Designing a minibinder against a Capnocytophaga TerB family tellurite resistance protein

Target sequence: MMTDRKQLLLDLILLRGKTQDIKKELSKYSWDSVSPIVKIDTQSMIFVLTKYIKGEISTDELEEWANLVECRDDIEIPSLIQEFIFELANPEINGDITKKKVNDYVKALECENI

Starting binder sequence: SEELIRRAEEIASEEDKAEAVAQMVELMFEVFLSLYRAAVGSSSSIEGLSPPEVLARASPEVIQQYRKEMKPLKRIIKNN

Predicted complex (target, then binder):
């Protein structure tokens, strides 16, 4: 039934709930699928980034979200969004996550309209 | 590789959170530097550079290969 896995992936993409709870539920399913089940698009990415900008999620929660999305192959990720997710998932290499950096991502995504 | 997988498993089982983070960062940099050196052929070009400085010099192809190599390791470390 697509409702459990697909809905969990949609909840992850939009961060509708705690990443740890969604991660636990998703552990019932493979990391991979024959083809992607969901796609993270510009609107979904901006939605999550805006939660961070508004202070609704912490820096650690945004990093955790990015790592969880990056680790799955059942989520299709367009190349610009993948670039930003890589940076958010790897602050040890790419530098600290800040509101300025995240606002710059939002502006870039609005310009690309993807 | 099997050695990287075993290191990831050791990190995932580490009860000391600060130590686990330090080991994860070390693993990430070892993987990244190994791929960077294979691409450019000389480690002298990175002498004295911090990992972010080396990342800034890496080609998109090196970064993409790094992501590919790290994905199974992160699955072990972040999702055990």
């Amino acid at each position: 039934m697509m409702t459990d896995r697909k809905q969990l992936l949609l909840d992850l993409i939009l961060l509708r709930g705690k990443t740890q709870d969604i991660k636990k539920e998703l552990s019932k399913y493979s990391w991979d699928s024959v083809s992607p089940i969901v796609k993270i698009d510009t609107q979904s990415m901006i939605f999550v980034l805006t939660k961070y900008i508004k202070g609704e999620i912490s820096t650690d929660e945004l990093e955790e979200w990015a790592n969880l999305v990056e680790c799955r192959d059942d989520i299709e990720i367009p190349s610009l969004i993948q670039e930003f997710i890589f940076e958010l998932a790897n602050p040890e290499i790419n530098g600290d996550i800040t509101k300025k950096k995240v606002n710059d991502y939002v502006k870039a995504l609005e310009c690309e309209n993807i | 590789s099997e050695e990287l997988i075993r290191r990831a498993e050791e990190i995932a089982s580490e009860e000391d959170k600060a130590e686990a983070v330090a080991q994860m960062v070390e693993l990430m940099f070892e993987v990244f530097l190994s791929l960077y050196r294979a691409a450019v052929g000389s480690s002298s070009s990175i002498e004295g550079l911090s990992p972010p400085e080396v990342l800034a010099r890496a080609s998109p192809e090196v970064i993409q290969q790094y992501r590919k190599e790290m994905k199974p390791l992160k699955r072990i470390i972040k999702n055990n």

All structures and binding effects here are predicted rather than measured, and they may be mistaken.

The starting binder is the first template, the design to beat. Its Lys78, in helix 4, makes a backbone hydrogen bond to target Lys23. Which direction does binding move with K78L? Upward, in the prediction, and this design becomes the template. Leucine keeps the backbone bond and also rests against target Asn67, Leu68 and Cys71. Covering that patch with a nonpolar side chain probably accounts for the gain.

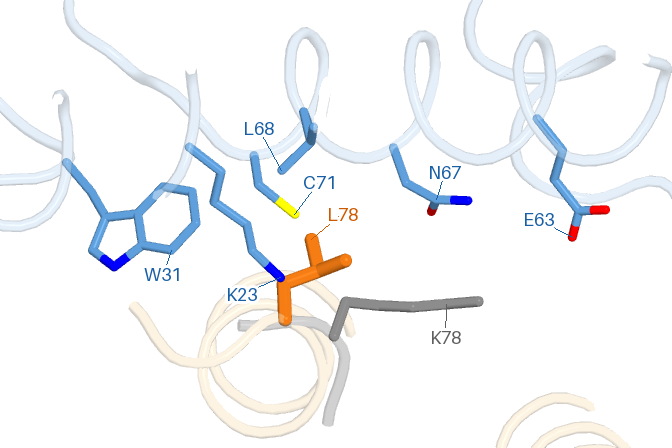
K78L with target Lys23, Asn67, Leu68 and Cys71, showing the old side chain in gray, the new one in orange and target residues in blue. Each close-up shows one of several predicted models, with close polar atoms joined by dashes; some don't hold up in repeat predictions, and the text doesn't count them.

In binder helix 2, Val21 has no stable partner and Met28 lies against target Asn90. Should V21K+M28S go into the affinity-maturation round? Yes; the pair is predicted to boost binding and joins the template. Lys21 forms a salt bridge with target Glu63, and Ser28 hydrogen-bonds to target Glu92. Both suit an acidic surface, though their contributions cannot be separated.

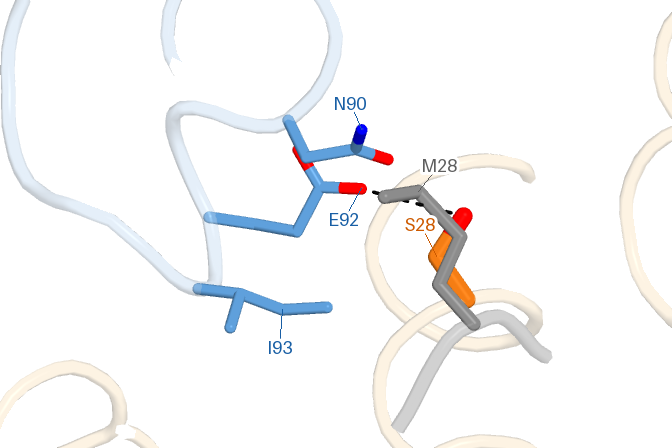
M28S beside target Asn90, Glu92 and Ile93.

Binder Leu55, in helix 3, touches target Ile93 and Asn94. In helix 4, binder Lys74 hydrogen-bonds to target Asn67, Asn90 and the Ala89 backbone, while binder Asn79 grazes target Trp31. What's the verdict on L55R+K74F+N79S? Favourable: predicted binding improves, and all three carry forward. Arg55 stays against target Ile93 and adds a hydrogen bond to Asn94. Binder Phe74 and Ser79 make only faint contact, so arginine is the likeliest contributor, though it is not tested alone.

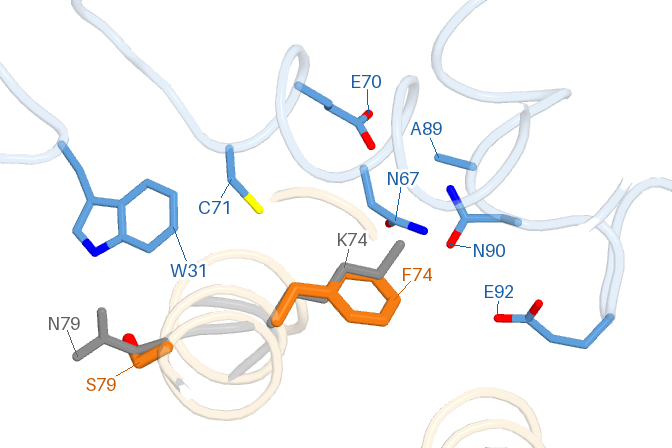
K74F+N79S with target Trp31, Asn67, Cys71 and Asn90.

Binder Phe32, in helix 2, leans on target Ile93, and binder Ile63, in helix 4, on target Phe86. How does F32L+I63H affect affinity? Computed affinity decreases sharply, so the template stays. Leu32 hardly reaches Ile93, His63 finds no lasting partner, and binder Ser28 loses hold of target Glu92. Thinning the hydrophobic contact at both sites plausibly explains the drop.

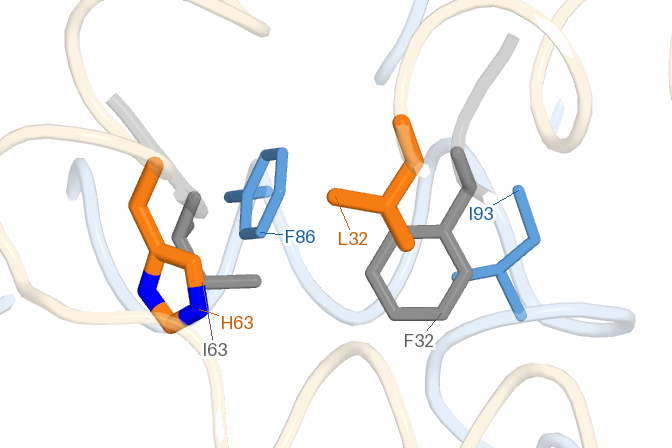
F32L+I63H with target Phe86 and Ile93.

Binder Ser28 hydrogen-bonds to target Glu92, and binder Leu78 covers target Asn67, Leu68 and Cys71. Does S28Y+L78E make the binder stick better? No, predicted binding is far worse, and neither mutation is kept. Tyr28 touches Glu92 without the hydrogen bond. Glu78 gains a salt bridge to target Lys23, but leaves Asn67 and Cys71 and sits near target Glu64. Charge repulsion and the lost contacts may outweigh the new bridge.

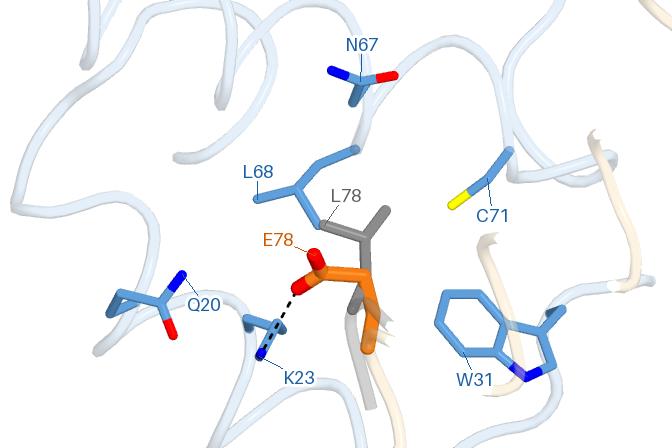
L78E with target Lys23, Asn67, Leu68 and Cys71.

Val25, in binder helix 2, touches only target Glu92. What's the likely effect of V25Y? A predicted gain in binding, which makes this design the template. Tyr25 retains the Glu92 contact, extends over target Pro91 and Glu63, and hydrogen-bonds to Glu63. Its length and hydroxyl group seem to let it span the target's loop and a neighbouring helix, which valine cannot do.

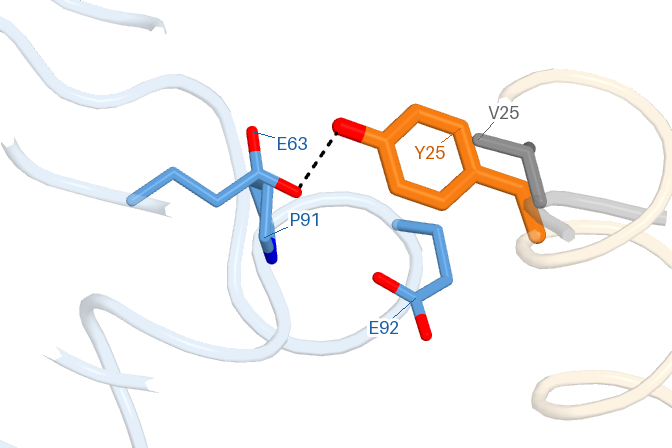
V25Y with target Glu63, Pro91 and Glu92.

Binder Arg55 engages target Ile93 and Asn94, while binder Leu78 sits on the patch around target Leu68. Which way does binding move with R55E+L78S? Steeply downward in the prediction, leaving the template unchanged. Glu55 loses the hydrogen bond to Asn94 and brings negative charge near target Glu87. Ser78 keeps only the backbone bond to target Lys23. Repulsion and an uncovered patch could both contribute.

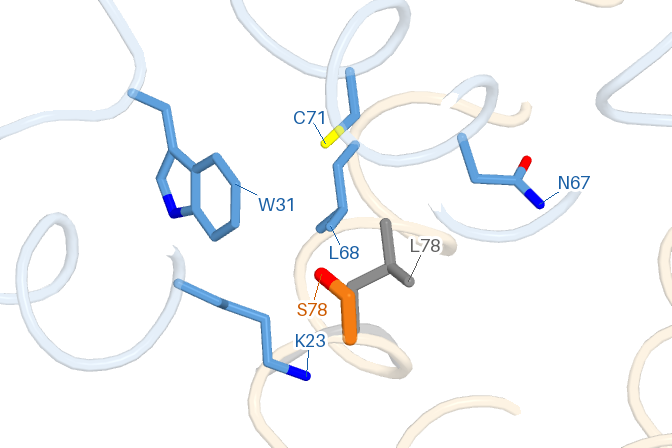
L78S with target Lys23, Asn67, Leu68 and Cys71.

Met24, in binder helix 2, just brushes target Glu63, and binder Phe74 rests on target Cys71. Is M24V+F74L worth taking forward? It is optional; modelled binding is about the same, and the template stays. Val24 makes no regular contact, while Leu74 takes over the contact with Cys71. Neither the methionine nor the aromatic ring appears essential.

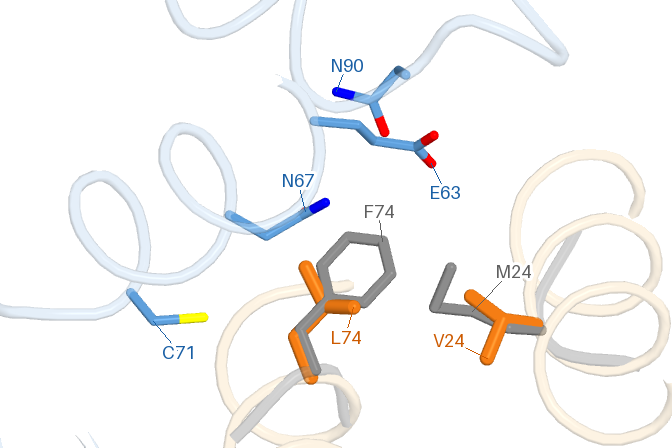
M24V+F74L with target Glu63, Asn67, Cys71 and Asn90.

Binder Tyr25 hydrogen-bonds to target Glu63. Tyr66, in binder helix 4, lies against target Phe86, Asn90 and Ile93 and hydrogen-bonds to Asn90. What's the verdict on Y25V+Y66F? Unfavourable, with weaker predicted binding, so both tyrosines remain. Val25 gives up target Glu63 and Pro91, while Phe66 keeps the ring contacts without the hydrogen bond. Undoing the earlier gain at position 25 may be enough to explain the loss.

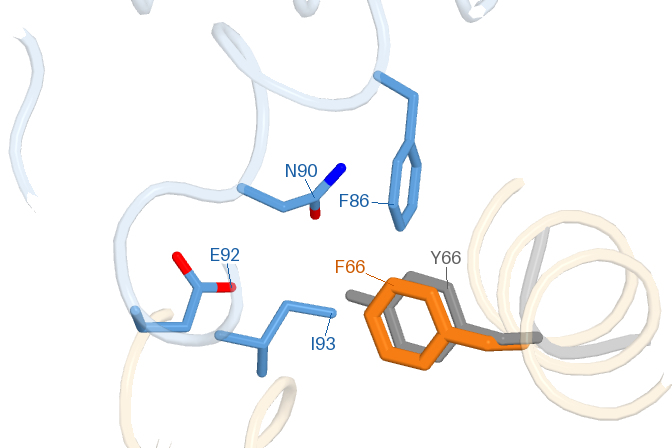
Y66F with target Phe86, Asn90, Glu92 and Ile93.

Ala56, in binder helix 3, has no settled contact, and binder Tyr66 still offers its hydroxyl to target Asn90. What does A56K+Y66F do to affinity? It has no discernible effect on computed affinity, and the template is retained. Lys56 finds no partner, and Phe66 again touches target Phe86, Asn90 and Ile93. The hydroxyl therefore looks dispensable, which points to Y25V as the main cost in the previous design.

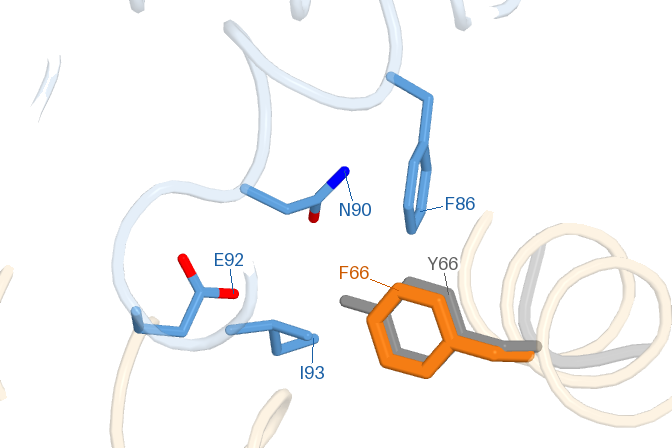
Y66F beside target Phe86, Asn90 and Ile93.

Binder Arg55 hydrogen-bonds to target Asn94. Arg75, in binder helix 4, lies along target Trp31 and Cys71, forms salt bridges with Asp32 and Asp73, and hydrogen-bonds to the Cys71 backbone. Does R55I+R75D tighten the binder's hold? No, predicted binding is much worse, and the pair is dropped. No reliable bound arrangement emerges, so new contacts cannot be described. An aspartate facing the target's aspartates would probably be repelled, and isoleucine's side chain cannot hydrogen-bond.

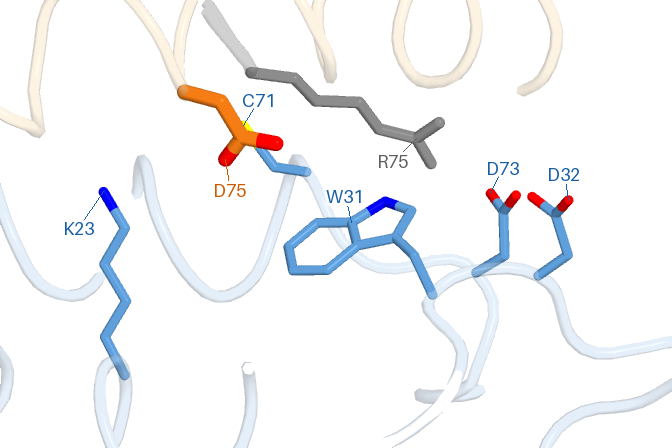
R75D with target Trp31, Asp32, Cys71 and Asp73.

Binder Arg55 meets target Ile93 and Asn94, whereas binder Ser79 only skims target Trp31. What's the likely effect of R55V+S79N? A large predicted loss in binding, so the template stands. Val55 touches Ile93 but not Asn94, and binder Ser28 loses its hydrogen bond to target Glu92. Binder Asn79 remains marginal to the interface, making the missing arginine the more plausible cause.

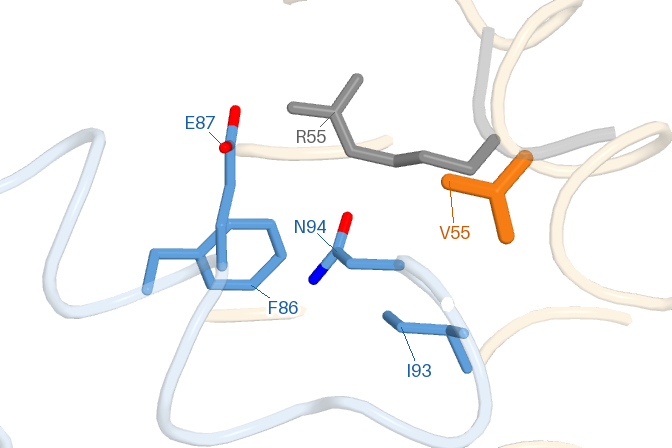
R55V with target Phe86, Glu87, Ile93 and Asn94.

Binder Phe32 rests on target Ile93, and Pro51, in binder helix 3, lightly meets target Glu92 and Ile93. Where does binding go with F32I+P51H? Far downward, as modelled, and neither mutation is adopted. Ile32 still touches Ile93 and His51 settles against Glu92, but binder Pro52 and Tyr66 lose close packing with target Asn94 and Asn90, respectively. The fit around this loop may be disturbed, though the contacts do not readily explain so large a loss.

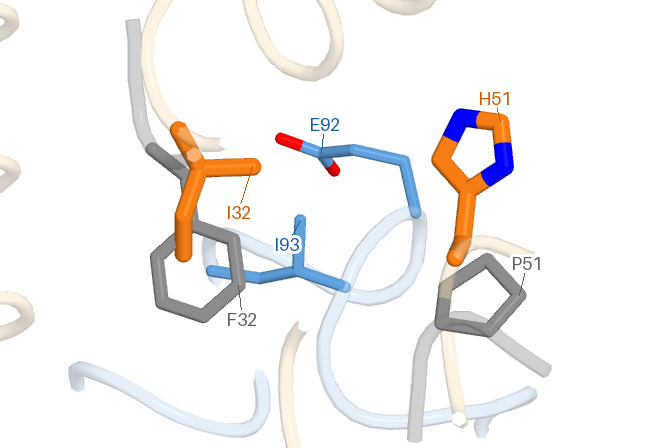
F32I+P51H with target Glu92 and Ile93.

Gly41, in a binder loop, has no consistent target contact; binder Arg55 hydrogen-bonds to target Asn94, and binder Ser79 grazes target Trp31. Should G41S+R55L+S79N go into the next round? No; it is predicted to undermine binding severely and is set aside. Ser41 remains unengaged, and Asn79 lies against Trp31. Leu55 touches target Ile93 and Asn94 without a hydrogen bond, suggesting that nonpolar contact alone is insufficient there, although the other mutations may share the cost.

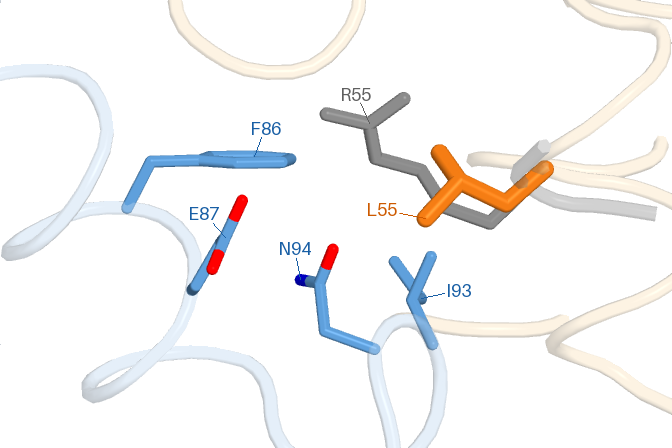
R55L with target Phe86, Glu87, Ile93 and Asn94.

Binder Phe74 touches target Cys71, and the binder's terminal Asn80 makes a backbone hydrogen bond to target Lys23. What's the verdict on F74M+N80Y? Neutral. Predicted binding is essentially unchanged, and the template stays. Met74 leans on target Asn67 instead, while Tyr80 loses the bond and only brushes target Gln20 and Lys23. Both binder positions appear tolerant of change.

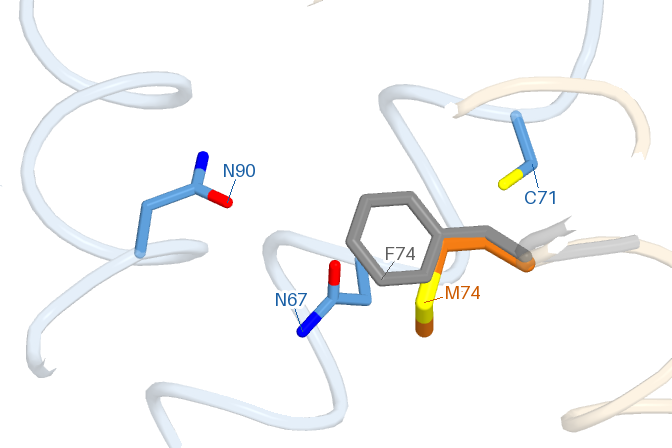
F74M with target Asn67, Cys71 and Asn90.

Binder Pro51 skirts target Glu92 and Ile93, while binder Arg75 pairs with target Asp32 and Asp73 beside Trp31 and Cys71. How does affinity respond to P51D+R75V? Computed affinity decreases greatly, and the pair is discarded. Asp51 has no stable partner, and Val75 retains only Trp31. Binder Arg55 also shifts its hydrogen bond from target Asn94 to the Glu92 backbone. The lost salt bridges are a likely cause, though adding an acid near Glu92 may hurt too.

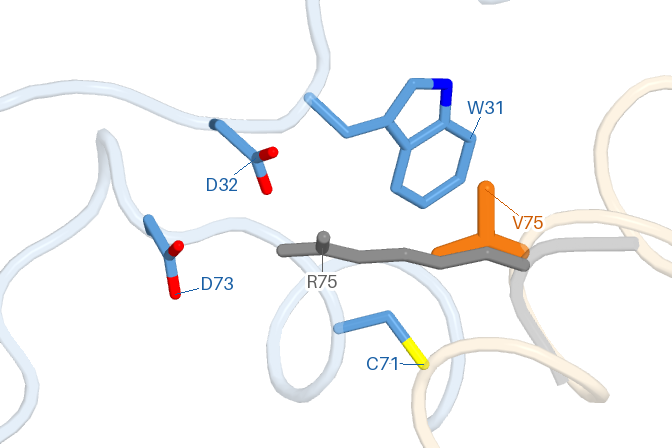
R75V with target Trp31, Asp32, Cys71 and Asp73.

Phe29, in binder helix 2, makes glancing contact with target Glu92 and Ile93, and Pro52, in binder helix 3, rests on target Asn94. Does F29V+P52Q make the binder stick better? Yes, it improves predicted binding and becomes the template. Val29 fits against Glu92, and Gln52 hydrogen-bonds to that residue's backbone. Binder Ser28, Pro51 and Leu78 gain packing against target Glu92, Ile93 and Trp31, respectively. The new hydrogen bond donor and a closer fit may both help.

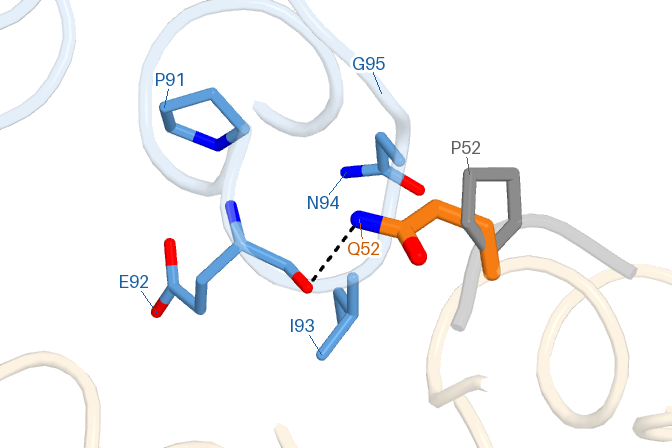
P52Q with target Pro91, Glu92, Ile93 and Asn94.

Binder Tyr25 spans target Glu63, Pro91 and Glu92, while binder Phe74 now only grazes target Asn67, Cys71 and Asn90. What's the likely effect of Y25K+F74K? No real change in predicted binding, so the template is kept. Lys25 forms a salt bridge with Glu63 but leaves Pro91. Lys74 hydrogen-bonds to Asn67 and Asn90 and pairs with target Glu70, while binder Leu78 loses Cys71. The polar gains may be offset by lost packing and the cost of drawing charges out of water.

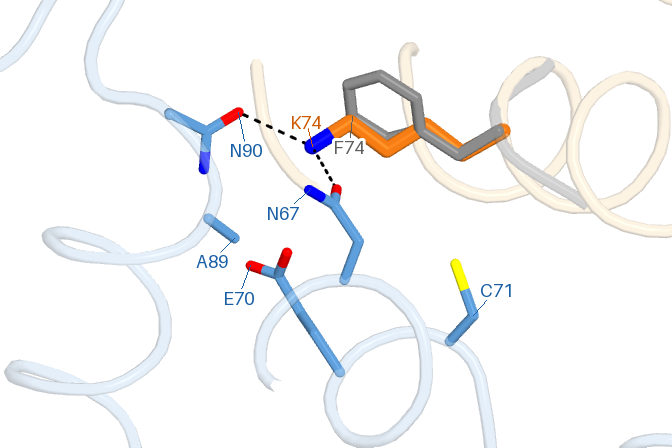
F74K with target Asn67, Glu70, Cys71 and Asn90.

Binder Arg55 lies against target Ile93 and hydrogen-bonds to Asn94. Which direction does binding move with R55P? Sharply downward in the prediction, so arginine stays. Pro55 touches only Ile93; binder Pro51 loses its contact with that residue, and binder Gln52 loses its bond to the target Glu92 backbone. Proline cannot donate a hydrogen bond and probably also distorts helix 3, which would explain the effect on its neighbours.

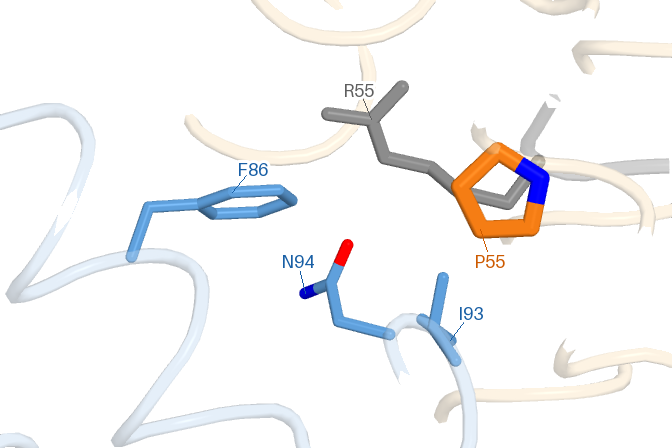
R55P with target Phe86, Ile93 and Asn94.

The best design overall carries V21K+V25Y+M28S+F29V+P52Q+L55R+K74F+K78L+N79S. It is predicted to bind far better than the starting binder, and its interface is modelled with confidence.

Final binder sequence: SEELIRRAEEIASEEDKAEAKAQMYELSVEVFLSLYRAAVGSSSSIEGLSPQEVRARASPEVIQQYRKEMKPLFRIILSN

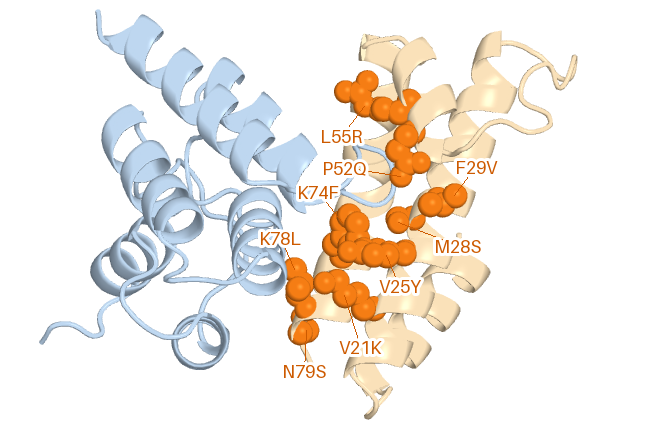
The whole final complex, with the target in pale blue, the binder in pale orange and side chains that differ from the start as orange spheres.

What, then, does this target want from a binder? Around the target loop from Asn90 to Asn94, the predictions favour hydrogen bond donors supported by close packing. Binder Arg55 bonds to target Asn94, and every design that replaces it fares much worse, although only proline is tested alone. Binder Ser28 and Gln52 bond to target Glu92, with binder Val29 alongside; each arrives with another mutation, so individual credit is uncertain. Target Phe86 and Ile93 appear to want hydrophobic cover, supplied by binder Phe32, Ile63 and an aromatic ring at 66, whose hydroxyl seems optional.

Along the target's acidic surface, the predictions favour positive or hydrogen-bonding side chains. Binder Lys21 meets target Asp60 and Glu63, and tyrosine at binder position 25, or perhaps lysine, also reaches Glu63. Binder Arg75 pairs with target Asp32 and Asp73. Binder Arg67 and Lys71 add salt bridges to target Glu70 and Asp73, though neither is varied. Binder position 78 favours nonpolar leucine over target Asn67, Leu68 and Cys71, while positions 24, 56, 74 and 80 seem to accept the substitutions tried.

The predictions argue against acidic residues at binder positions 55, 75 and 78, where the target already carries negative charge. They also disfavour designs that shorten these side chains, give up Phe32 and Ile63, or put proline at position 55.